Nanobody substitutions against a DUF4783 domain-containing protein

The target was a DUF4783 domain-containing protein from a Bacteroidota bacterium, possibly a single domain of it. The site lay mainly across beta strands and took in a neighboring loop. All structures, and all gains, losses and ties in affinity, were computed rather than measured.

Target sequence: MIIFYLAPGDKIKFYMGRVIKYLGVAILLGYGVSIWAEDGLPVLPGEVISAMKSGNASLLARYFNSSIELEIMGKDAIYSKSQAEMIMKDFFSKNSPVNFTVRFEGGPENARYAVGTLATSRGNYRVNILIKDNLIHQLRIDRE

Starting nanobody: EVQLVESGGGLVQAGGSLRLSCVASGITSRSFVMAWYRQPPGNERDWVATIANRFIVYADSVKGRFTVSRDNAKNTLYLQMNSLEPEDTATYYCWDFEYVIWGQGTLVTVSS

Backbone model:
Amino acid sequence: MIIFYLAPGDKIKFYMGRVIKYLGVAILLGYGVSIWAEDGLPVLPGEVISAMKSGNASLLARYFNSSIELEIMGKDAIYSKSQAEMIMKDFFSKNSPVNFTVRFEGGPENARYAVGTLATSRGNYRVNILIKDNLIHQLRIDRE
Amino acid sequence: EVQLVESGGGLVQAGGSLRLSCVASGITSRSFVMAWYRQPPGNERDWVATIANRFIVYADSVKGRFTVSRDNAKNTLYLQMNSLEPEDTATYYCWDFEYVIWGQGTLVTVSS
């Protein structure tokens, strides 16, 4: 799969395999999508993807900032890392993940973003993750 | 179809101010992460600022002079630009990370 990330402020580079750095990902989702390439590494640590995919709240929480903004189904508040872990544990217990697919990731160094789809036993959720200093500062989950 | 439409650009003297708007239409759910970019004449598109709910970050070149805000009820992103300099001359673009789309841009020209 050839994936282009457009994060304005990042250089655009065409991805030509796993050995070369690549620029951008083209995602066709029925929106006005431009095809472009991004030079950079994936935004999400592999363990975050694993944690989402497996519903592992404690693993996910290793990447939480000490103060994290969590919004689940419209309920938005700032929590401590341990509070957010408990909330995610409850969410995963009620929505057993089947898969997690990253749809887009990019952004400038101090404000990197990822958008993905969390497939669960109770349906699909759109997940938005804001990363700063390799920690999750914001996590939003809405029904798709 | 989701569209972003920027407005508010124009000609302004150095030291002046402008407020740009970006109206999002065709949205079925609220956008959380939006940004402003600019493309100076003959140059690459540069990042200006990002807003993600309560998190706001600025490029060093505009910090203290530009302010991003958002009206979620109107699906509108704003850029207040103060103490404008000729180097701020550019086409300003609105970007939405969730829908992966650009606006058409609005031209800002700052005369010395």

Numbering is sequential along each chain, and every substitution is in the binder. Binder CDR1 faced target Glu71 and Arg140, CDR2 reached Glu69, Asp76 and Leu130, and CDR3 met Phe104, Tyr113 and Arg126.

The first candidate was T50I+N53W+R54F+E98F. Binder Thr50 grazed target Pro108, Asn53 and Arg54 bonded to target Glu69 and Asp76, and Glu98 paired with target Arg126 and Arg140. Predicted affinity fell. No reliable pose emerged, plausibly because aromatic rings could not satisfy those charged partners.

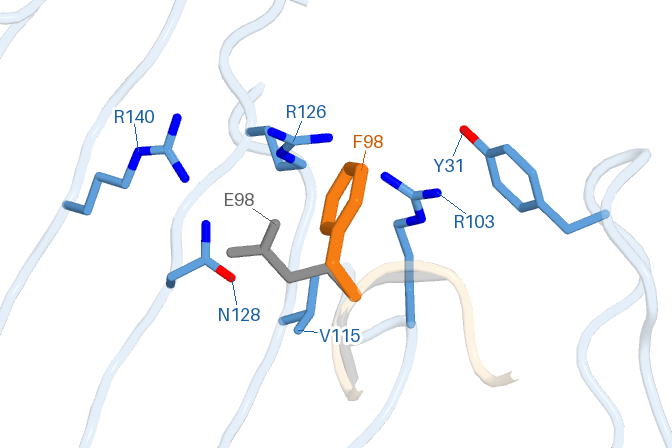
E98F on the earlier pose near target Arg126 and Arg140, with the old side chain gray, the new one orange and target residues blue. Here and below, any dashes link polar atoms that lie close in one sampled model; the text goes by what most predictions agree on, which may be fewer bonds.

V100L lengthened a CDR3 valine that had no stable target contact. Predicted affinity was essentially unchanged. The leucine reached target Phe104 to no evident benefit and was not kept.

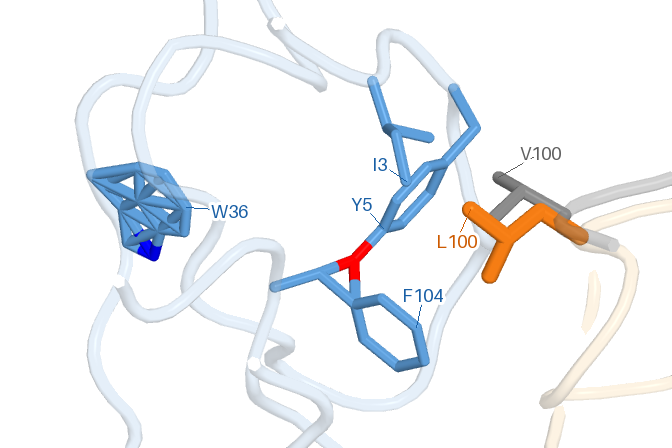
V100L beside target Phe104.

S29R replaced a CDR1 serine that brushed target Arg126. It was predicted to improve binding and became the running best. The arginine formed a salt bridge with target Asp142, which apparently outweighed the nearby positive charges of Arg126 and Arg140.

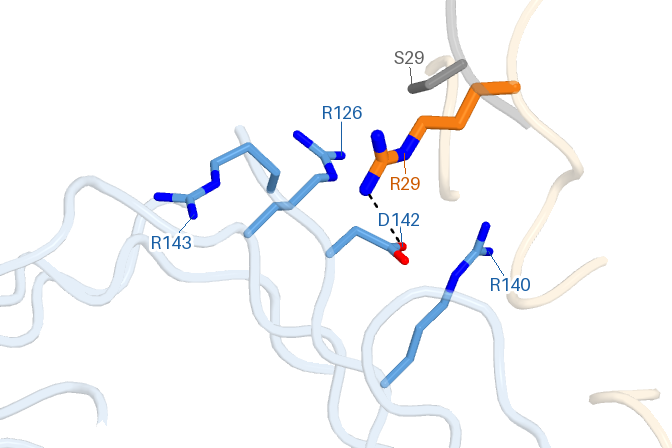
S29R among target Arg126, Arg140 and Asp142.

R30P removed a CDR1 arginine that paired with target Glu71 and made a backbone hydrogen bond to target Arg140. The calculation disfavored it. Proline, which has neither a charge nor a backbone NH, lost both bonds, the likely cost.

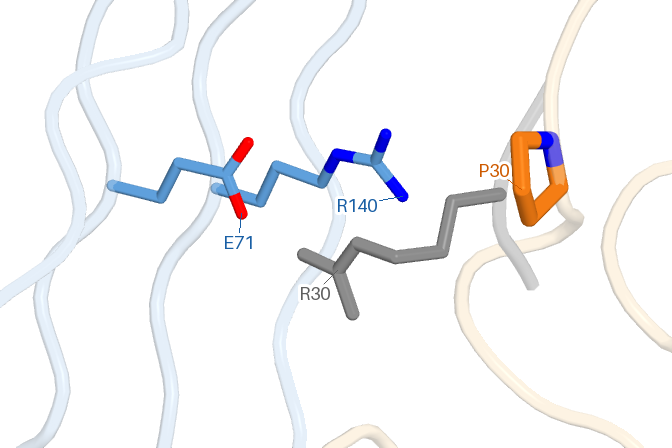
R30P near target Glu71 and Arg140.

F97A+V100R altered CDR3, where Phe97 lay against target Phe104, Gly106 and Tyr113, and Val100 now touched Phe104. Predicted affinity rose sharply, and both were carried forward. Ala97 kept only Tyr113, Arg100 rested on Phe104, and binder Ser31 gained a backbone hydrogen bond to target Arg140. Less bulk may have let the loops settle, but neither substitution was tested alone.

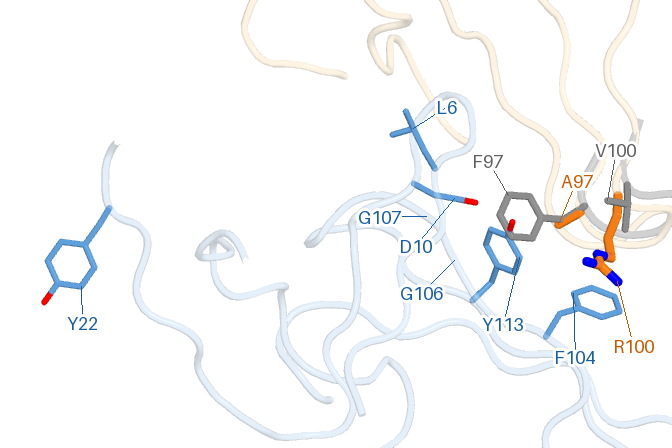
F97A+V100R near target Phe104, Gly106 and Tyr113.

In V57I+Y58S+E98D+R100M, binder Val57 and Tyr58 had skimmed the target loop at Asn110, Glu98 had paired with target Arg126, and Arg100 had touched target Phe104. The candidate was predicted to bind much worse than the running best. Ile57 and Met100 made packing contacts, while Ser58 made none. Asp98 kept hydrogen bonds but lost the salt bridge, so its shorter reach may have contributed.

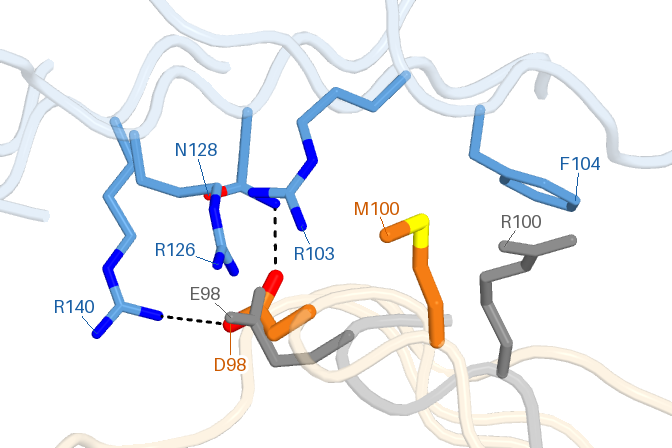
E98D+R100M with target Phe104, Arg126, Asn128 and Arg140.

F32Y added a hydroxyl to a CDR1 ring nestled against target Asn128, Ile129, Leu130, Gln138 and Arg140. This was expected to reduce affinity. Tyrosine hydrogen-bonded to Gln138 but left Ile129 and Leu130, suggesting that the polar tip cost more in packing than it returned.

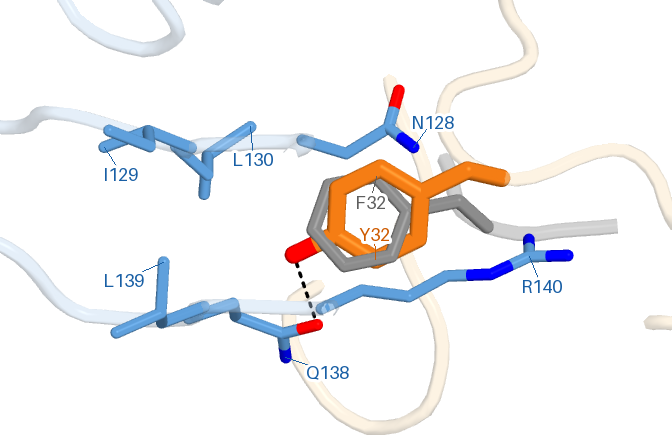
F32Y among target Asn128, Ile129, Leu130, Gln138 and Arg140.

R29E+R54G+W95M+R100M touched all three CDRs. Binder Arg29 then lay against target Arg126, Arg54 engaged Glu69 and Ile78, Trp95 hydrogen-bonded to Tyr113, and Arg100 met Phe104. Predicted affinity dropped steeply, and the pose was uncertain. Losing the Arg54 salt bridge and placing an acid near target Asp142 were both possible causes.

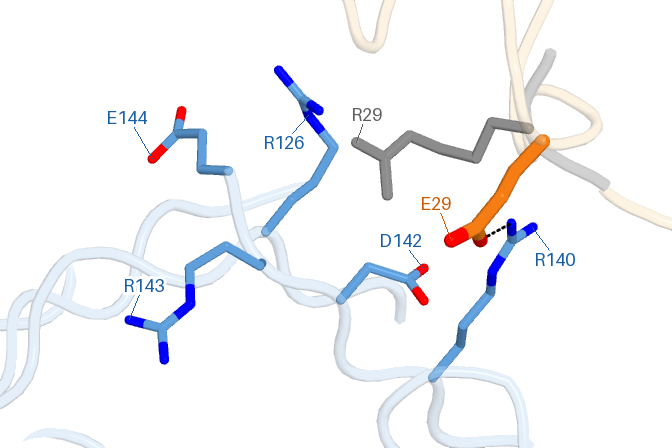
R29E near target Arg126, Arg140, Asp142 and Glu144.

N53D+F55M changed CDR2, where Asn53 hydrogen-bonded to target Glu69 and Phe55 covered target Ala111, Leu130, Lys132 and His137. The pair was strongly disfavored by the calculation. No dependable pose remained to inspect, but an aspartate beside Glu69 would probably be repelled.

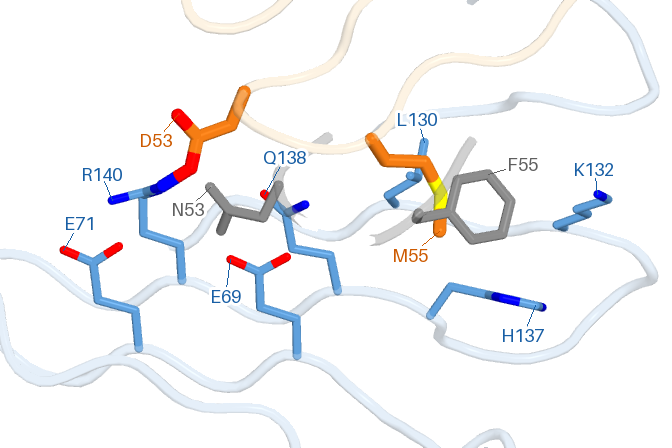
N53D+F55M near target Glu69, Leu130, Lys132 and His137.

R29Q+N53D replaced the binder arginine beside target Arg126 and, again, the asparagine bonded to target Glu69. It was predicted to impair binding severely. The pose was again unresolved. The shared Asp53 strengthened the case for repulsion without isolating it.

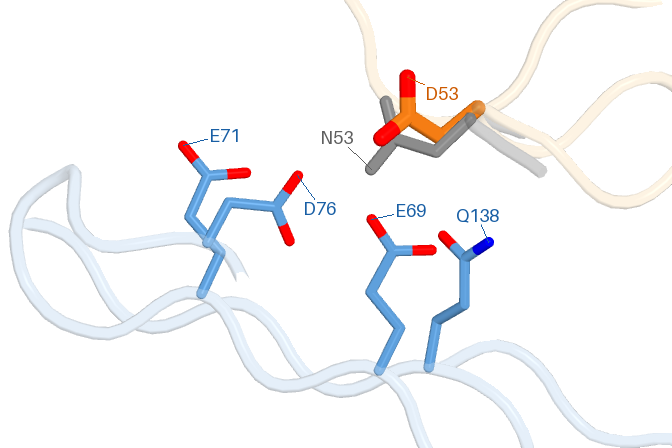
N53D on the earlier pose, with target Glu69, Glu71 and Asp76.

Next came V33Y+F55I+V57I+Y99R. Binder Val33 touched target Tyr113, Phe55 covered the Leu130 patch, Val57 grazed Asn110 and Ala111, and Tyr99 had no lasting contact. The set was expected to enhance affinity and became the running best. Tyr33 hydrogen-bonded to the backbone of target Ala111 and lay against Tyr113 and Leu130. Ile55 met target Leu130, His137 and Gln138, Ile57 met Ala111 and Lys132, and Arg99 stayed free. The added bond and snugger packing probably helped together.

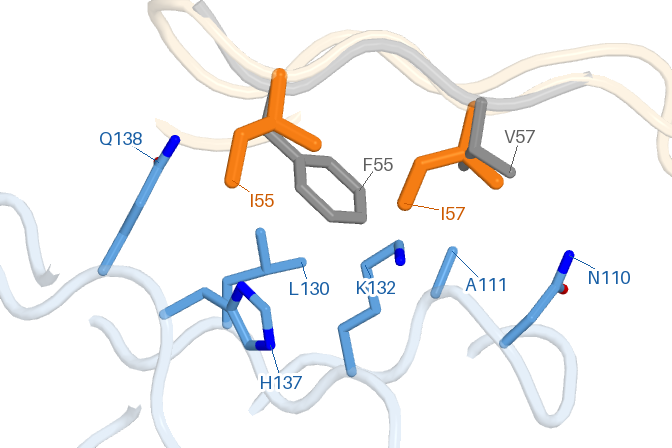
F55I+V57I near target Ala111, Leu130, Lys132 and His137, with the old binder laid onto the new pose.

In R29Q+R30D+F32T+A97L, the old binder arginines had paired with target Asp142 and Glu71, Phe32 had sat by Leu130, and Ala97 had touched Tyr113. Predicted affinity fell far below the running best, and the binder shifted. Gln29 and Asp30 lost contact, Thr32 made only a hydrogen bond to target Arg140, and Leu97 stayed on Tyr113. The loss of CDR1's salt bridges and ring was the likeliest explanation.

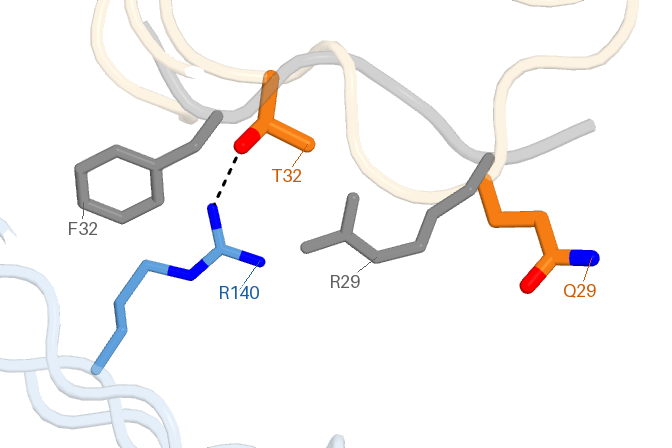
R29Q+F32T beside target Arg140, with the old binder laid onto the new pose.

Y33F removed just the hydroxyl from the binder tyrosine bonded to the target Ala111 backbone. The candidate was predicted to bind worse. The ring moved toward target Val115, Asn128 and Ile129, and binder Arg30 lost its bridge to target Glu71. The hydroxyl therefore seemed to help hold CDR1 in place.

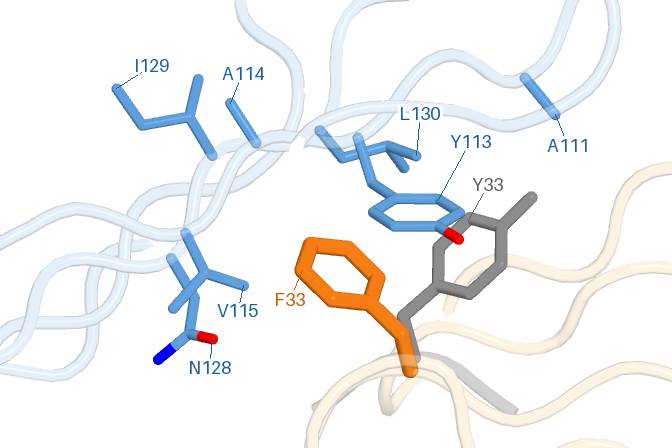
Y33F among target Ala111, Tyr113, Val115 and Leu130.

R54L+R100F exchanged two binder arginines, one paired with target Glu69 and Asp76 and the other resting on target Phe104. The calculation heavily disfavored it. Leu54 still touched Glu69 and Ile78, and Phe100 touched Phe104, but the pose moved and binder Arg30 lost its bonds. Hydrophobic contact apparently could not replace the salt bridges.

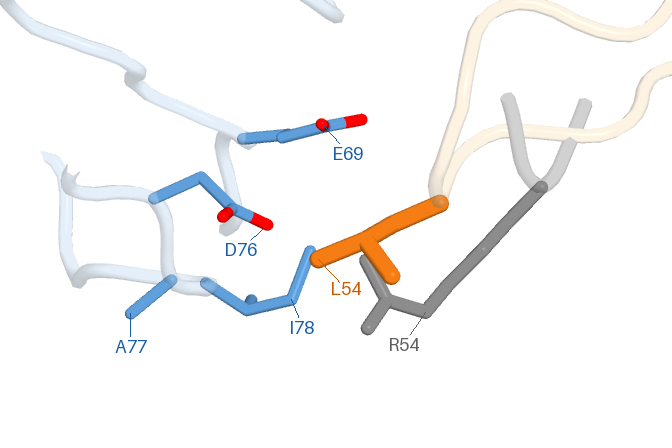
R54L near target Glu69, Asp76 and Ile78.

F32T+Y33W+N53K+E98Q replaced the binder rings flanking target Leu130, the asparagine on target Glu69, and the glutamate paired with target Arg126 and Arg140. It was expected to reduce affinity greatly. With no trustworthy pose, the cause could not be assigned, although lysine might have suited the acidic patch by charge alone.

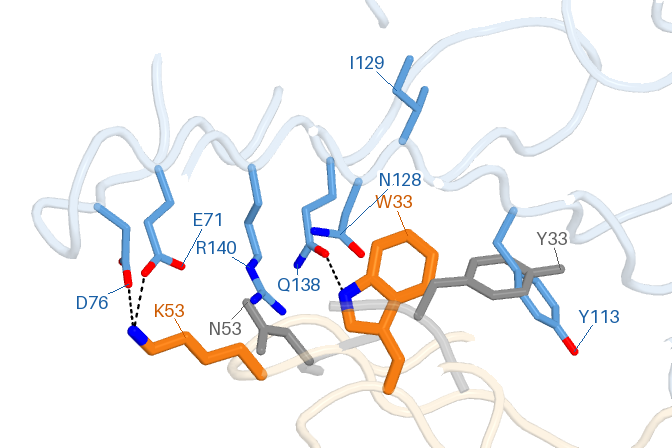
Y33W+N53K with target Glu71, Asp76, Tyr113 and Gln138.

R30F+F32Y+Y33W+E98P altered the same rings, along with the binder's salt-bridge partners for target Glu71, Arg126 and Arg140. Predicted affinity declined sharply, and the pose changed. Phe30 lost contact, Tyr32 kept only target Arg140, and Pro98 hardly reached the target. Trp33 found a hydrogen bond to target Gln138, seemingly too little to offset the missing charge pairs.

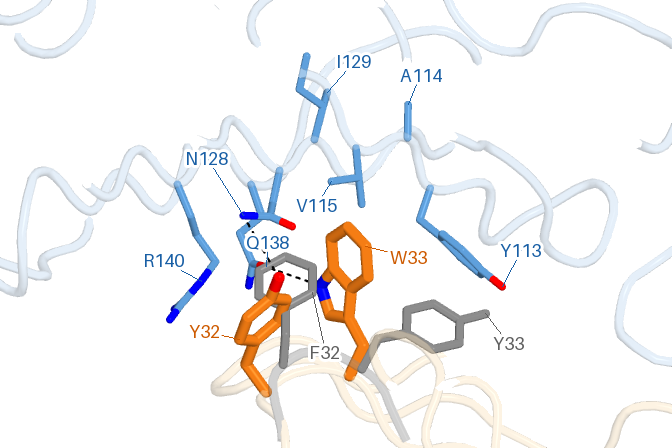
F32Y+Y33W near target Tyr113, Gln138 and Arg140, with the old binder laid onto the new pose.

F32L put a smaller aliphatic side chain in place of the binder ring spanning target Asn128, Ile129, Leu130, Gln138 and Arg140. It was predicted to impair binding markedly. Leucine reached only Arg140, and binder Arg30 lost its bridge to target Glu71. Hydrophobicity alone seemed insufficient without the broad, flat ring.

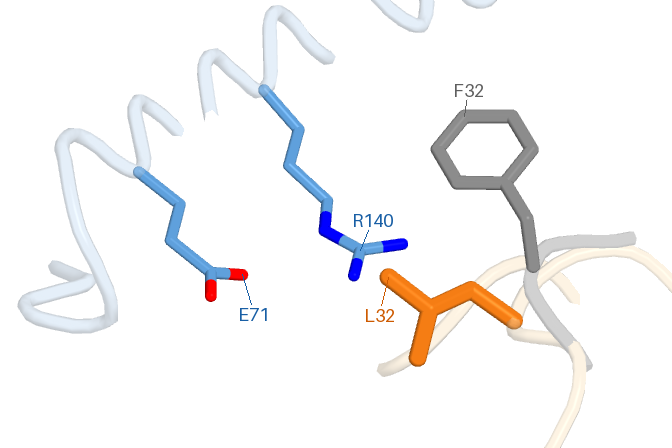
F32L near target Glu71 and Arg140, with the old binder laid onto the new pose.

The best design overall carried S29R+V33Y+F55I+V57I+F97A+Y99R+V100R. It had a confidently modelled interface and was predicted to bind far better than the start.

Final nanobody: EVQLVESGGGLVQAGGSLRLSCVASGITRRSFYMAWYRQPPGNERDWVATIANRIIIYADSVKGRFTVSRDNAKNTLYLQMNSLEPEDTATYYCWDAERRIWGQGTLVTVSS

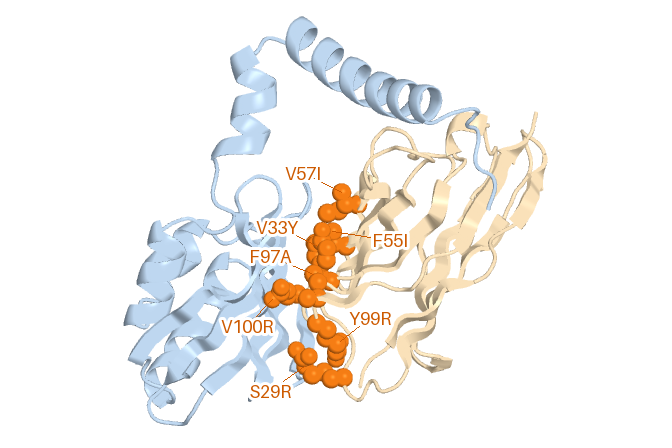
The final complex, with the target pale blue, the binder pale orange and the changed side chains as orange spheres.

The predictions favored an aromatic center surrounded by matched charges. Single substitutions gave the clearest evidence: binder position 32 preferred phenylalanine against target Asn128 to Leu130, position 33 preferred tyrosine bonded to the Ala111 backbone, and arginines at 29 and 30 suited target Asp142 and Glu71. Combined substitutions more tentatively supported binder Asn53 and Arg54 at target Glu69 and Asp76, and Glu98 at target Arg126 and Arg140. Binder isoleucines at 55 and 57, alanine at 97 and arginine at 100 were favored only as parts of sets. The calculations argued against tyrosine or leucine at binder position 32, phenylalanine at 33 and proline at 30, and less directly against an acid at 53 or trading the salt bridges for hydrophobic bulk.